# Antibody variants against the phosphocarrier protein HPr

The target is bacterial HPr: MSNVAPSAQAVLNICNQRGLHARASAKFVKLASEFESEIQVTRDGVTVDARSIMGLLMLGAGIGCGVEVKAEGPDAAEAVAALTDLVARRFDEDQ

The starting antibody Fv, numbered sequentially along each chain: VH: QVQLVQSGAEVKKPGASVKVSCKASGYTFTFHSIHWVRQAPGQGLEWMGYISPYDDDTKYNEKFKGKATMTSDTSASTAYMELSSLRSDDTAVYYCARIETNGVFLFYWGQGTTVTVSS VL: DIVMTQSPSTLSASVGDRVTITCKASQSVSNYLAWYQQKPGKAPKLLISDGSKLQSGVPSRFSGSGSGTEFTLTISSLQPDDFATYFCQQAYSYPDTFGQGTKLEIK

Co-folded model of the target and the binder:
């Protein structure tokens, strides 16, 4: 029935001034947790689970950084789309 | 293919309200914010804000707080913007738009809805 | 709010000309700048994102350059289809703001 799970990926360009700081990372984790797919975030060769606030903070991704999001599972495309939108909205921060 | 189709032109009197619709198709509506942009006659473009249909989270340009109310109906794949207490300077074309898939800029646009406020 | 100022407001040019439109921001917007083309009665069309990234389906005669506070849209060899109004937009700080527009007219 399924030996290969659906997958999706995108590079998300951080565009809020504070980057993936604690509040932004918490929003990212909350959204990522709504999906069944496994989601990983990579920056500069370091890969962390999208559901780990401490992992996301460890990436140190500031404004202008690209982070690669990879999702694998039944809702992978939707997960990447939602996280892309959240990042594009600057995590709802004014700057 | 992504499409945003807006409701038709409206002519209103000062003090009335209007609700503009933006029906989306060709993508999963729930996971993409809808932005609203206005263009008054002889003027440029003004970003009004966005709504995320996923959680109904909104961000408004302060200029339009209290004037505009953005909502969405995921079952109808439709975003709405209501303008209240209309004045003649609310006369404009109102666009809904969605960002590019891998960016932050508005790529998919509705055809625009002309709202005319006159006595 | 970040004020985006375009110059010139109106530009008259002939087919084949190289034209340049500039956009100045009242403070740095890094590379979070886009260029749009708008024809009468139509919605804006995204041409350039992130200062210089050409959108799919946009002719290669269009290019964008700059960062920070000054940005340039260049059309290397003007075609009849290019006569329109052009807007820049910053997406660095809410509210997102547009330049006042540059109307490109046939000479």
């Amino acid at each position: 029935m399924s030996n290969v799970a659906p997958s999706a990926q995108a590079v998300l360009n951080i565009c809020n001034q504070r980057g993936l700081h604690a509040r932004a990372s918490a929003k990212f984790v909350k959204l990522a947790s709504e999906f069944e797919s496994e989601i990983q975030v990579t920056r500069d060769g370091v890969t962390v689970d999208a559901r780990s606030i401490m992992g996301l903070l460890m990436l140190g991704a500031g404004i202008g950084c690209g982070v690669e999001v990879k999702a694998e599972g039944p809702d992978a495309a939707e997960a990447v789309a939602a996280l892309t939108d959240l990042v594009a909205r600057r995590f709802d921060e004014d700057q | 293919q992504v499409q945003l189709v807006q409701s038709g032109a409206e002519v209103k009197k000062p003090g009335a309200s209007v609700k503009v619709s933006c029906k989306a198709s060709g993508y999963t509506f729930t996971f993409h914010s809808i932005h609203w942009v206005r263009q008054a006659p002889g003027q440029g473009l003004e970003w009004m804000g966005y709504i995320s249909p996923y959680d109904d989270d909104t961000k408004y340009n302060e200029k339009f707080k209290g004037k505009a109310t953005m909502t969405s109906d995921t079952s109808a794949s439709t975003a709405y913007m209501e303008l209240s207490s209309l004045r003649s300077d609310d006369t404009a074309v109102y666009y809904c738009a969605r960002i590019e898939t891998n960016g932050v800029f508005l790529f998919y646009w509705g055809q625009g809805t002309t709202v005319t406020v006159s006595s | 709010d970040i004020v985006m100022t375009q110059s010139p407001s109106t530009l008259s040019a002939s087919v084949g000309d190289r034209v340049t439109i500039t956009c100045k921001a009242s403070q740095s917007v890094s590379n979070y700048l886009a260029w749009y083309q708008q024809k009468p009665g139509k919605a804006p069309k995204l041409l350039i994102s992130d200062g210089s990234k050409l959108q799919s389906g946009v002719p290669s005669r269009f290019s964008g350059s700059g960062s920070g506070t000054e940005f340039t849209l260049t059309i290397s060899s003007l075609q009849p289809d290019d006569f329109a109004t052009y807007f820049c937009q910053q997406a660095y700080s809410y509210p997102d703001t547009f330049g006042q527009g540059t109307k490109l007219e046939i000479k």

All structures and outcomes here are computed predictions, and none rests on a binding measurement.

## The VH loops

Q: Assume VH isoleucine 99 to glutamine is introduced in CDR-H3. Is binding to HPr predicted to drop?

A: Yes, it is predicted to drop. The side chain turns polar, but neither this candidate nor the start has a reliable placement on HPr, so contacts cannot explain the loss. The start remains the working design.

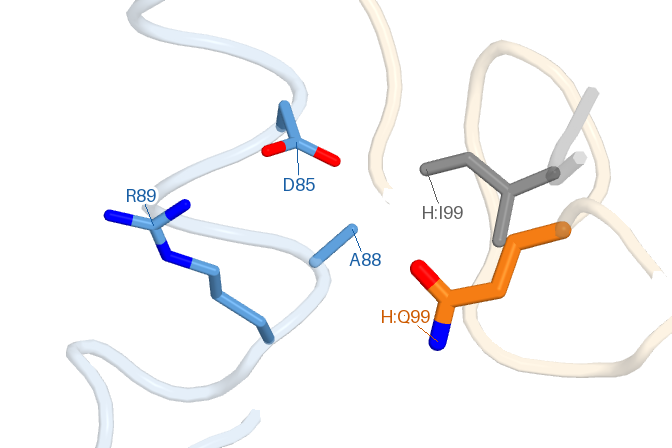
VH isoleucine 99 to glutamine, with the old side chain gray, the new one orange, and HPr Asp85, Ala88 and Arg89 blue. These views use one predicted model apiece and draw its polar contacts as dashes; the discussion ignores those that don't recur across predictions.

Q: True or false: VH tyrosine 50 to phenylalanine, in CDR-H2, is predicted to cost some binding.

A: True; predicted binding falls, and the swap is dropped. Only a hydroxyl is removed, which suggests that it matters, but the pose is too uncertain to name a partner.

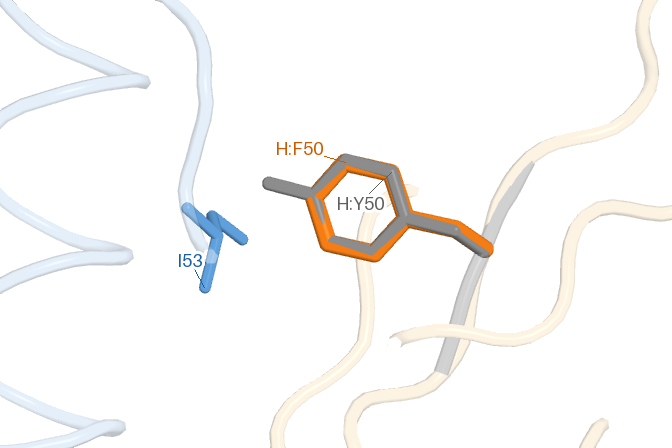
VH tyrosine 50 to phenylalanine near HPr Ile53, with the old binder laid onto the new pose.

Q: How does VH tyrosine 54 to serine, also in CDR-H2, compare with the working design?

A: It is predicted to bind more weakly. Losing the ring may remove packing surface, though no dependable pose supports that inference.

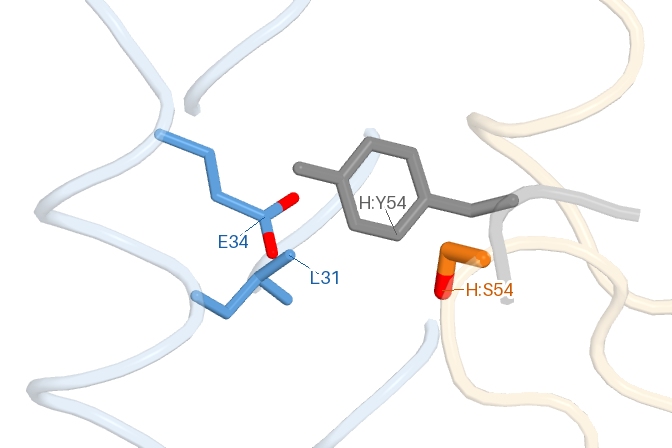
VH tyrosine 54 to serine, with HPr Leu31 and Glu34.

Q: Suppose CDR-H1 takes VH phenylalanine 31 to tyrosine. Does predicted binding fall?

A: Yes, it falls, so VH Phe31 stays. The ring gains a hydroxyl, but what that group meets is unresolved.

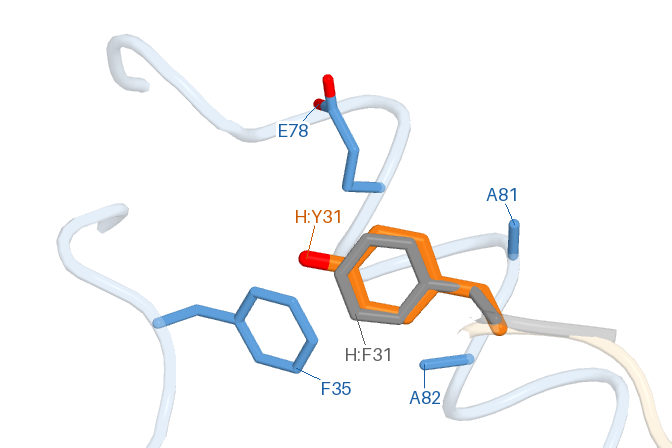
VH phenylalanine 31 to tyrosine, with HPr Phe35, Glu78, Ala81 and Ala82.

Q: True or false: pairing VH tyrosine 50 to leucine with VH tyrosine 54 to aspartate lowers predicted binding.

A: True, and neither is kept. CDR-H2 loses two rings and gains a negative charge. The pose remains uncertain, and the effects cannot be separated.

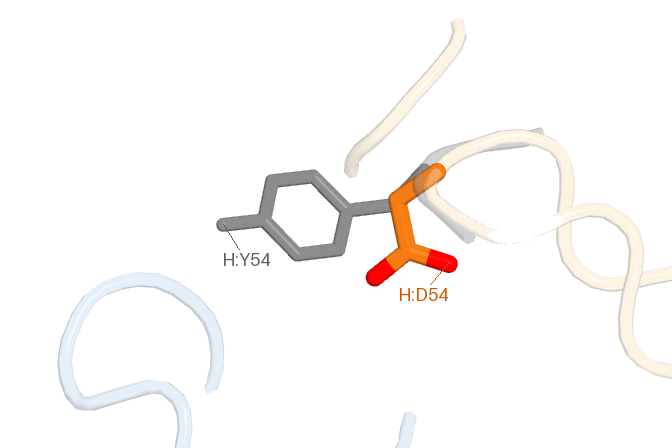
VH tyrosine 54 to aspartate, with the old binder laid onto the new pose and no HPr residue close enough to draw.

Q: How does the candidate with VH serine 33 to phenylalanine, in CDR-H1, fare?

A: Its modelled binding is weaker than the working design's. A bulky ring might crowd the site, but there are no trustworthy contacts to check.

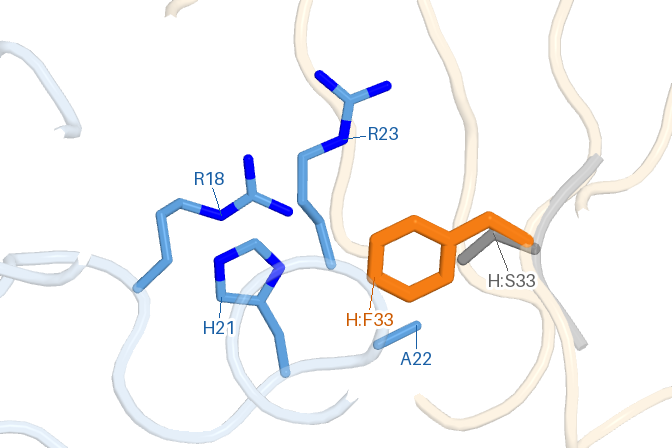
VH serine 33 to phenylalanine near HPr Arg18, His21, Ala22 and Arg23, with the old binder laid onto the new pose.

Q: Assume the neighbouring swap, VH histidine 32 to tyrosine. Is binding expected to decline?

A: Yes, a decline is predicted, and the working design is still the start. The new side chain is larger, but the unsettled pose offers no explanation.

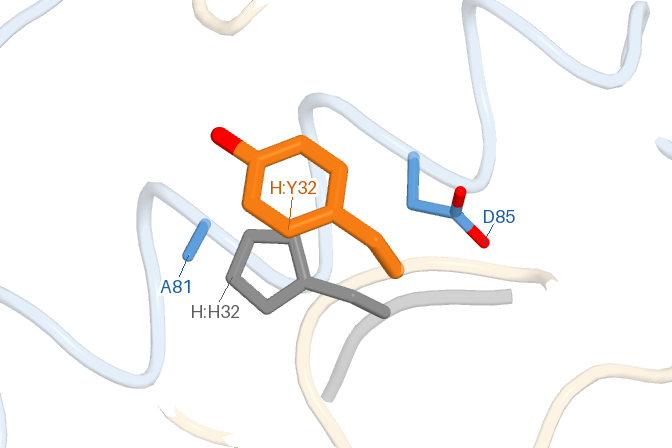
VH histidine 32 to tyrosine, with HPr Ala81 and Asp85.

Q: True or false: VH aspartate 57 to glutamate, in CDR-H2, costs predicted binding.

A: False; the predicted gain is large, and this becomes the working design. The complex now has a credible pose, with VH Glu57 resting against HPr Asp92. Both are negative, so that contact hardly explains the gain. The extra methylene may give the carboxylate more freedom to find a favorable position.

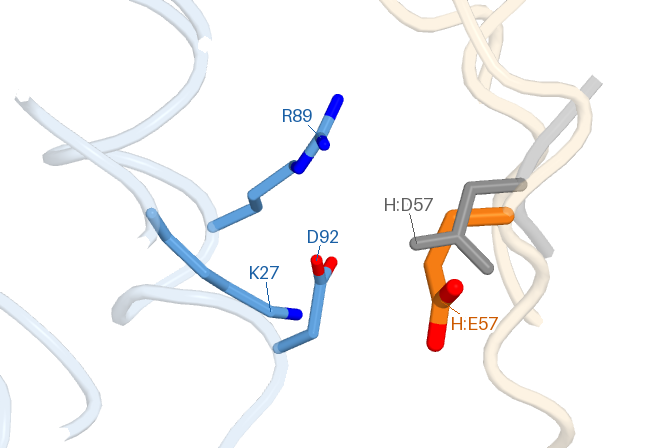
VH aspartate 57 to glutamate, with HPr Lys27, Arg89 and Asp92.

## The VL loops and CDR-H1

Q: How does VL tyrosine 32 to phenylalanine, in CDR-L1, compare with the working design?

A: It is predicted to bind far more weakly. VL Tyr32 hydrogen-bonds to the backbone of HPr Ile14 and lies against HPr Cys15. Phenylalanine cannot make that bond, and the pose becomes unreliable, suggesting that the hydroxyl helps seat the antibody. Tyrosine stays.

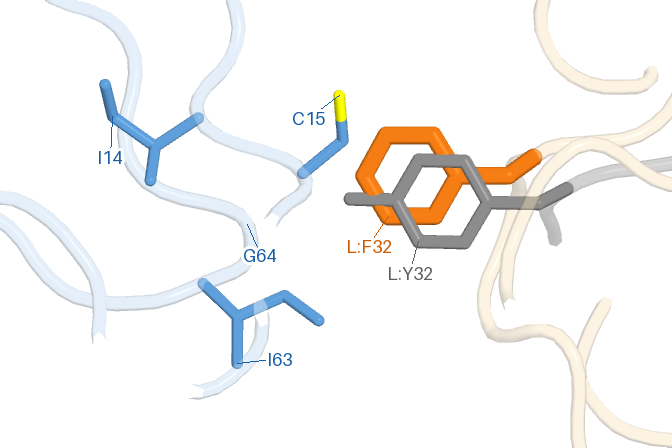
VL tyrosine 32 to phenylalanine, with HPr Ile14, Cys15, Ile63 and Gly64.

Q: Suppose CDR-L3 receives both VL tyrosine 92 to histidine and VL tyrosine 94 to tryptophan. Is binding predicted to drop?

A: No, it is predicted to rise, and both swaps carry forward. VL residue 92 trades a hydrogen bond to HPr Gln17 for one from its own backbone to HPr Arg90. VL Trp94 keeps the tyrosine's packing against HPr Arg89, Arg90 and Asp94, but hydrogen-bonds to the target backbone at Glu93 instead of Arg89 and Asp94.

Elsewhere, VH Thr28 gains a hydrogen bond to HPr Glu78, VH Phe31 shifts from that glutamate to HPr Leu31 and Glu34, and VH Lys59 loses its bond to the HPr Asp92 backbone. Tryptophan's broader ring may suit the arginines, but neither swap can be credited alone.

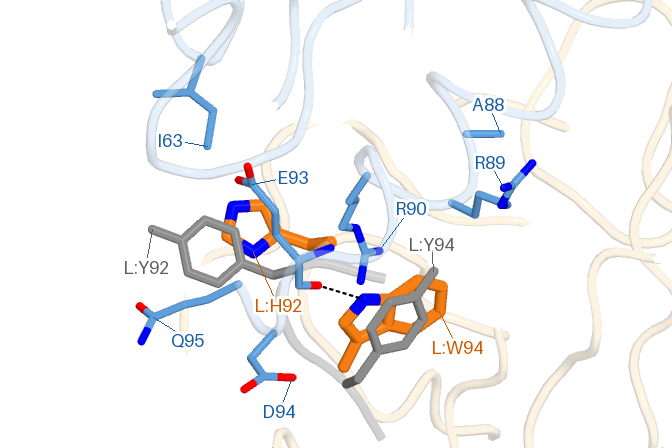
VL tyrosine 92 to histidine and tyrosine 94 to tryptophan, with HPr residues including Arg89, Arg90, Glu93 and Asp94.

Q: True or false: VH serine 33 to arginine plus VL tryptophan 94 to glutamate reduces predicted binding.

A: True, by a wide margin, and both are discarded. VH Ser33 holds HPr Asp85 through backbone and side-chain hydrogen bonds, while VL Trp94 covers HPr Arg89, Arg90 and Asp94. The candidate has no dependable pose. Arginine may be too long, or glutamate may lack the necessary surface, even though opposite charges lie near both sites.

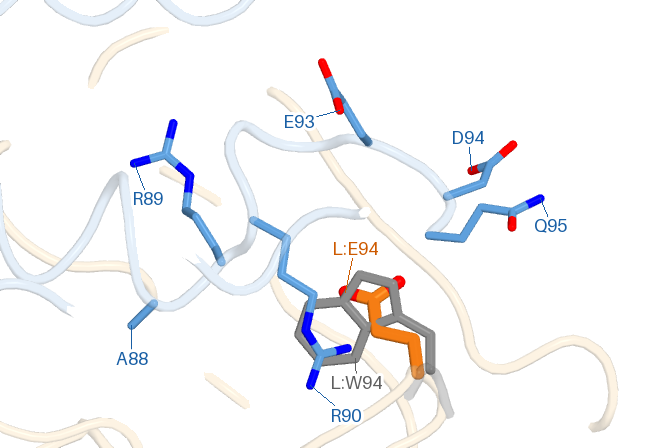
VL tryptophan 94 to glutamate laid onto the earlier design's pose, with HPr residues including Arg89, Arg90, Glu93 and Asp94.

Q: How does VL tyrosine 32 to leucine fare against the working design?

A: Its computed binding is weaker, so it is dropped. In this working design, VL Tyr32 only grazes HPr Asn13, Ile14 and Cys15, and leucine brushes Cys15 alone. A salt bridge between VH Glu57 and HPr Lys27 also disappears. As with phenylalanine, the result suggests that tyrosine's reach and polar tip help orient the antibody.

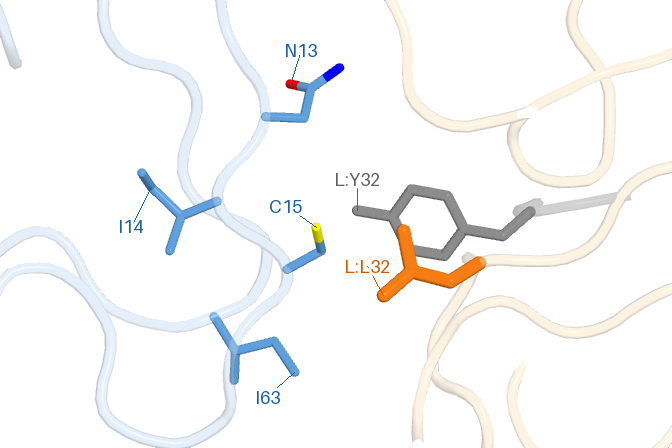
VL tyrosine 32 to leucine, with HPr Asn13, Ile14, Cys15 and Ile63.

## Around the HPr helix bearing Asp85

Q: Assume VH valine 104 to alanine is made in CDR-H3. Does predicted binding weaken?

A: No, predicted binding strengthens, and the swap joins the working design. Valine sits against HPr Ala88, whereas alanine scarcely reaches it. Reduced contact does not itself explain a gain, though the smaller side chain may relieve crowding against the helix.

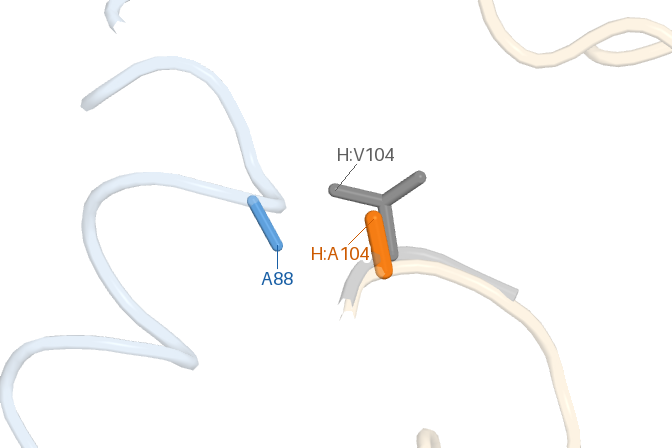
VH valine 104 to alanine, with HPr Ala88.

Q: True or false: VH isoleucine 99 to lysine is expected to cost binding.

A: True; the predicted loss is large, and isoleucine stays. VH Ile99 presses against HPr Asp85. Lysine instead hydrogen-bonds to the HPr Ala88 backbone, bringing its positive charge near HPr Arg90. VH Lys59 regains its bond to the HPr Asp92 backbone, but VH Thr28 loses HPr Glu78, and VH Phe31 loses HPr Leu31 and Glu34. Repulsion plausibly disturbs the wider fit.

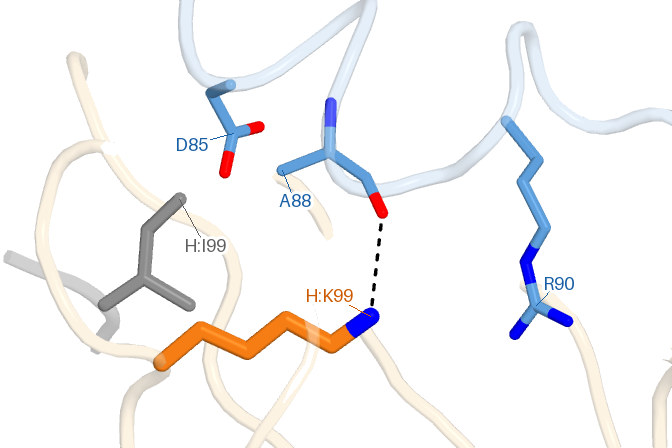
VH isoleucine 99 to lysine, with HPr Asp85, Ala88 and Arg90.

Q: How does VH serine 33 to glycine, combined with VL serine 93 to isoleucine, compare with the working design?

A: It is predicted to bind less tightly and is set aside. Glycine keeps the backbone hydrogen bond to HPr Asp85 but loses the side-chain one. VL residue 93, in CDR-L3, only skims HPr Arg90 either way.

VH Ser52 also loses its hydrogen bond to HPr Arg89. In return, VH Tyr50 and Tyr54 gain packing with HPr Asp92 and Lys30 respectively, and the VL His92 backbone bonds to HPr Arg90. The lost bonds may outweigh these gains, but neither swap is tested alone.

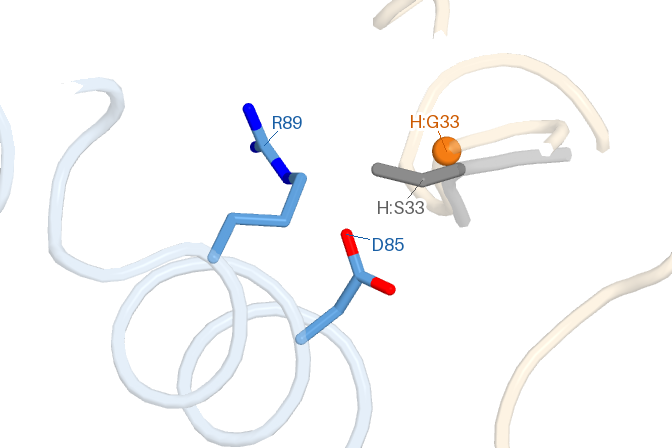
VH serine 33 to glycine, with HPr Asp85 and Arg89.

Q: Suppose VH phenylalanine 31 to tyrosine comes with VH lysine 59 to asparagine. Is binding predicted to drop?

A: Yes, a drop is predicted, and neither is kept. Either ring contacts HPr Leu31, Glu34, Phe35 and Ala82. In CDR-H2, asparagine forfeits lysine's salt bridge to HPr Asp94 and finds no lasting partner. That loss probably contributes, but so may VH Tyr31, which also fares worse on its own in the starting design.

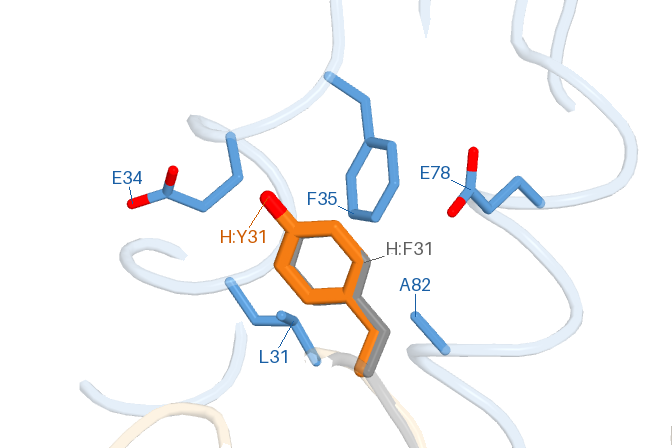
VH phenylalanine 31 to tyrosine, with HPr Leu31, Glu34, Phe35, Glu78 and Ala82.

## The whole interface

The best design combines VH aspartate 57 to glutamate, VH valine 104 to alanine, VL tyrosine 92 to histidine and VL tyrosine 94 to tryptophan. It has a confidently modelled interface and is predicted to bind far better than the start.

Its sequence: VH: QVQLVQSGAEVKKPGASVKVSCKASGYTFTFHSIHWVRQAPGQGLEWMGYISPYDDETKYNEKFKGKATMTSDTSASTAYMELSSLRSDDTAVYYCARIETNGAFLFYWGQGTTVTVSS VL: DIVMTQSPSTLSASVGDRVTITCKASQSVSNYLAWYQQKPGKAPKLLISDGSKLQSGVPSRFSGSGSGTEFTLTISSLQPDDFATYFCQQAHSWPDTFGQGTKLEIK

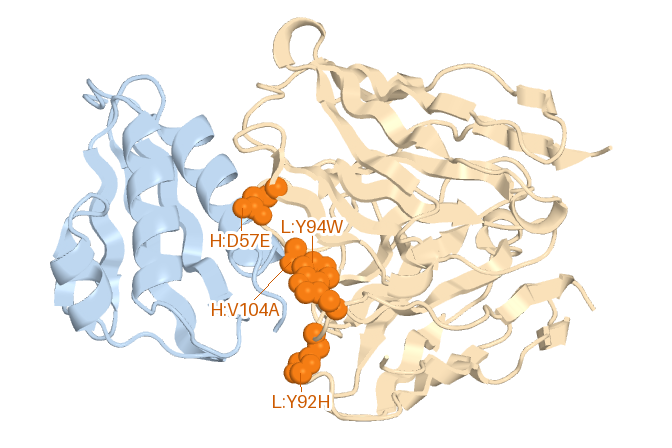
The final complex, with HPr pale blue, the antibody pale orange and side chains that differ from the start as orange spheres.

Along HPr's helices, the predictions favor aromatic VH Phe31 and Tyr54 over target Leu31 and Glu34. Target Asp85 suits a small hydrogen-bonding VH Ser33 and a nonpolar VH Ile99, while target Ala88 suits a compact VH Ala104.

Across target Arg89 to Asp94, they favor the broad ring of VL Trp94, assessed together with VL His92, and hydrogen bonds from VH Tyr50 and Ser52. Salt bridges join VH Glu57 to target Lys27, VH Lys59 to target Asp94, and VL Asp96 to target Arg90. Beside target Cys15, VL Tyr32 is preferred with its hydroxyl intact.

The predictions argue against stripping rings or hydroxyls from the VH 50, VH 54 and VL 32 tyrosines, adding bulk at VH 33, shortening VH Glu57, or placing glutamine or lysine at VH 99. A nearby opposite charge is not reason enough to add a charged side chain, which must also fit its other neighbours.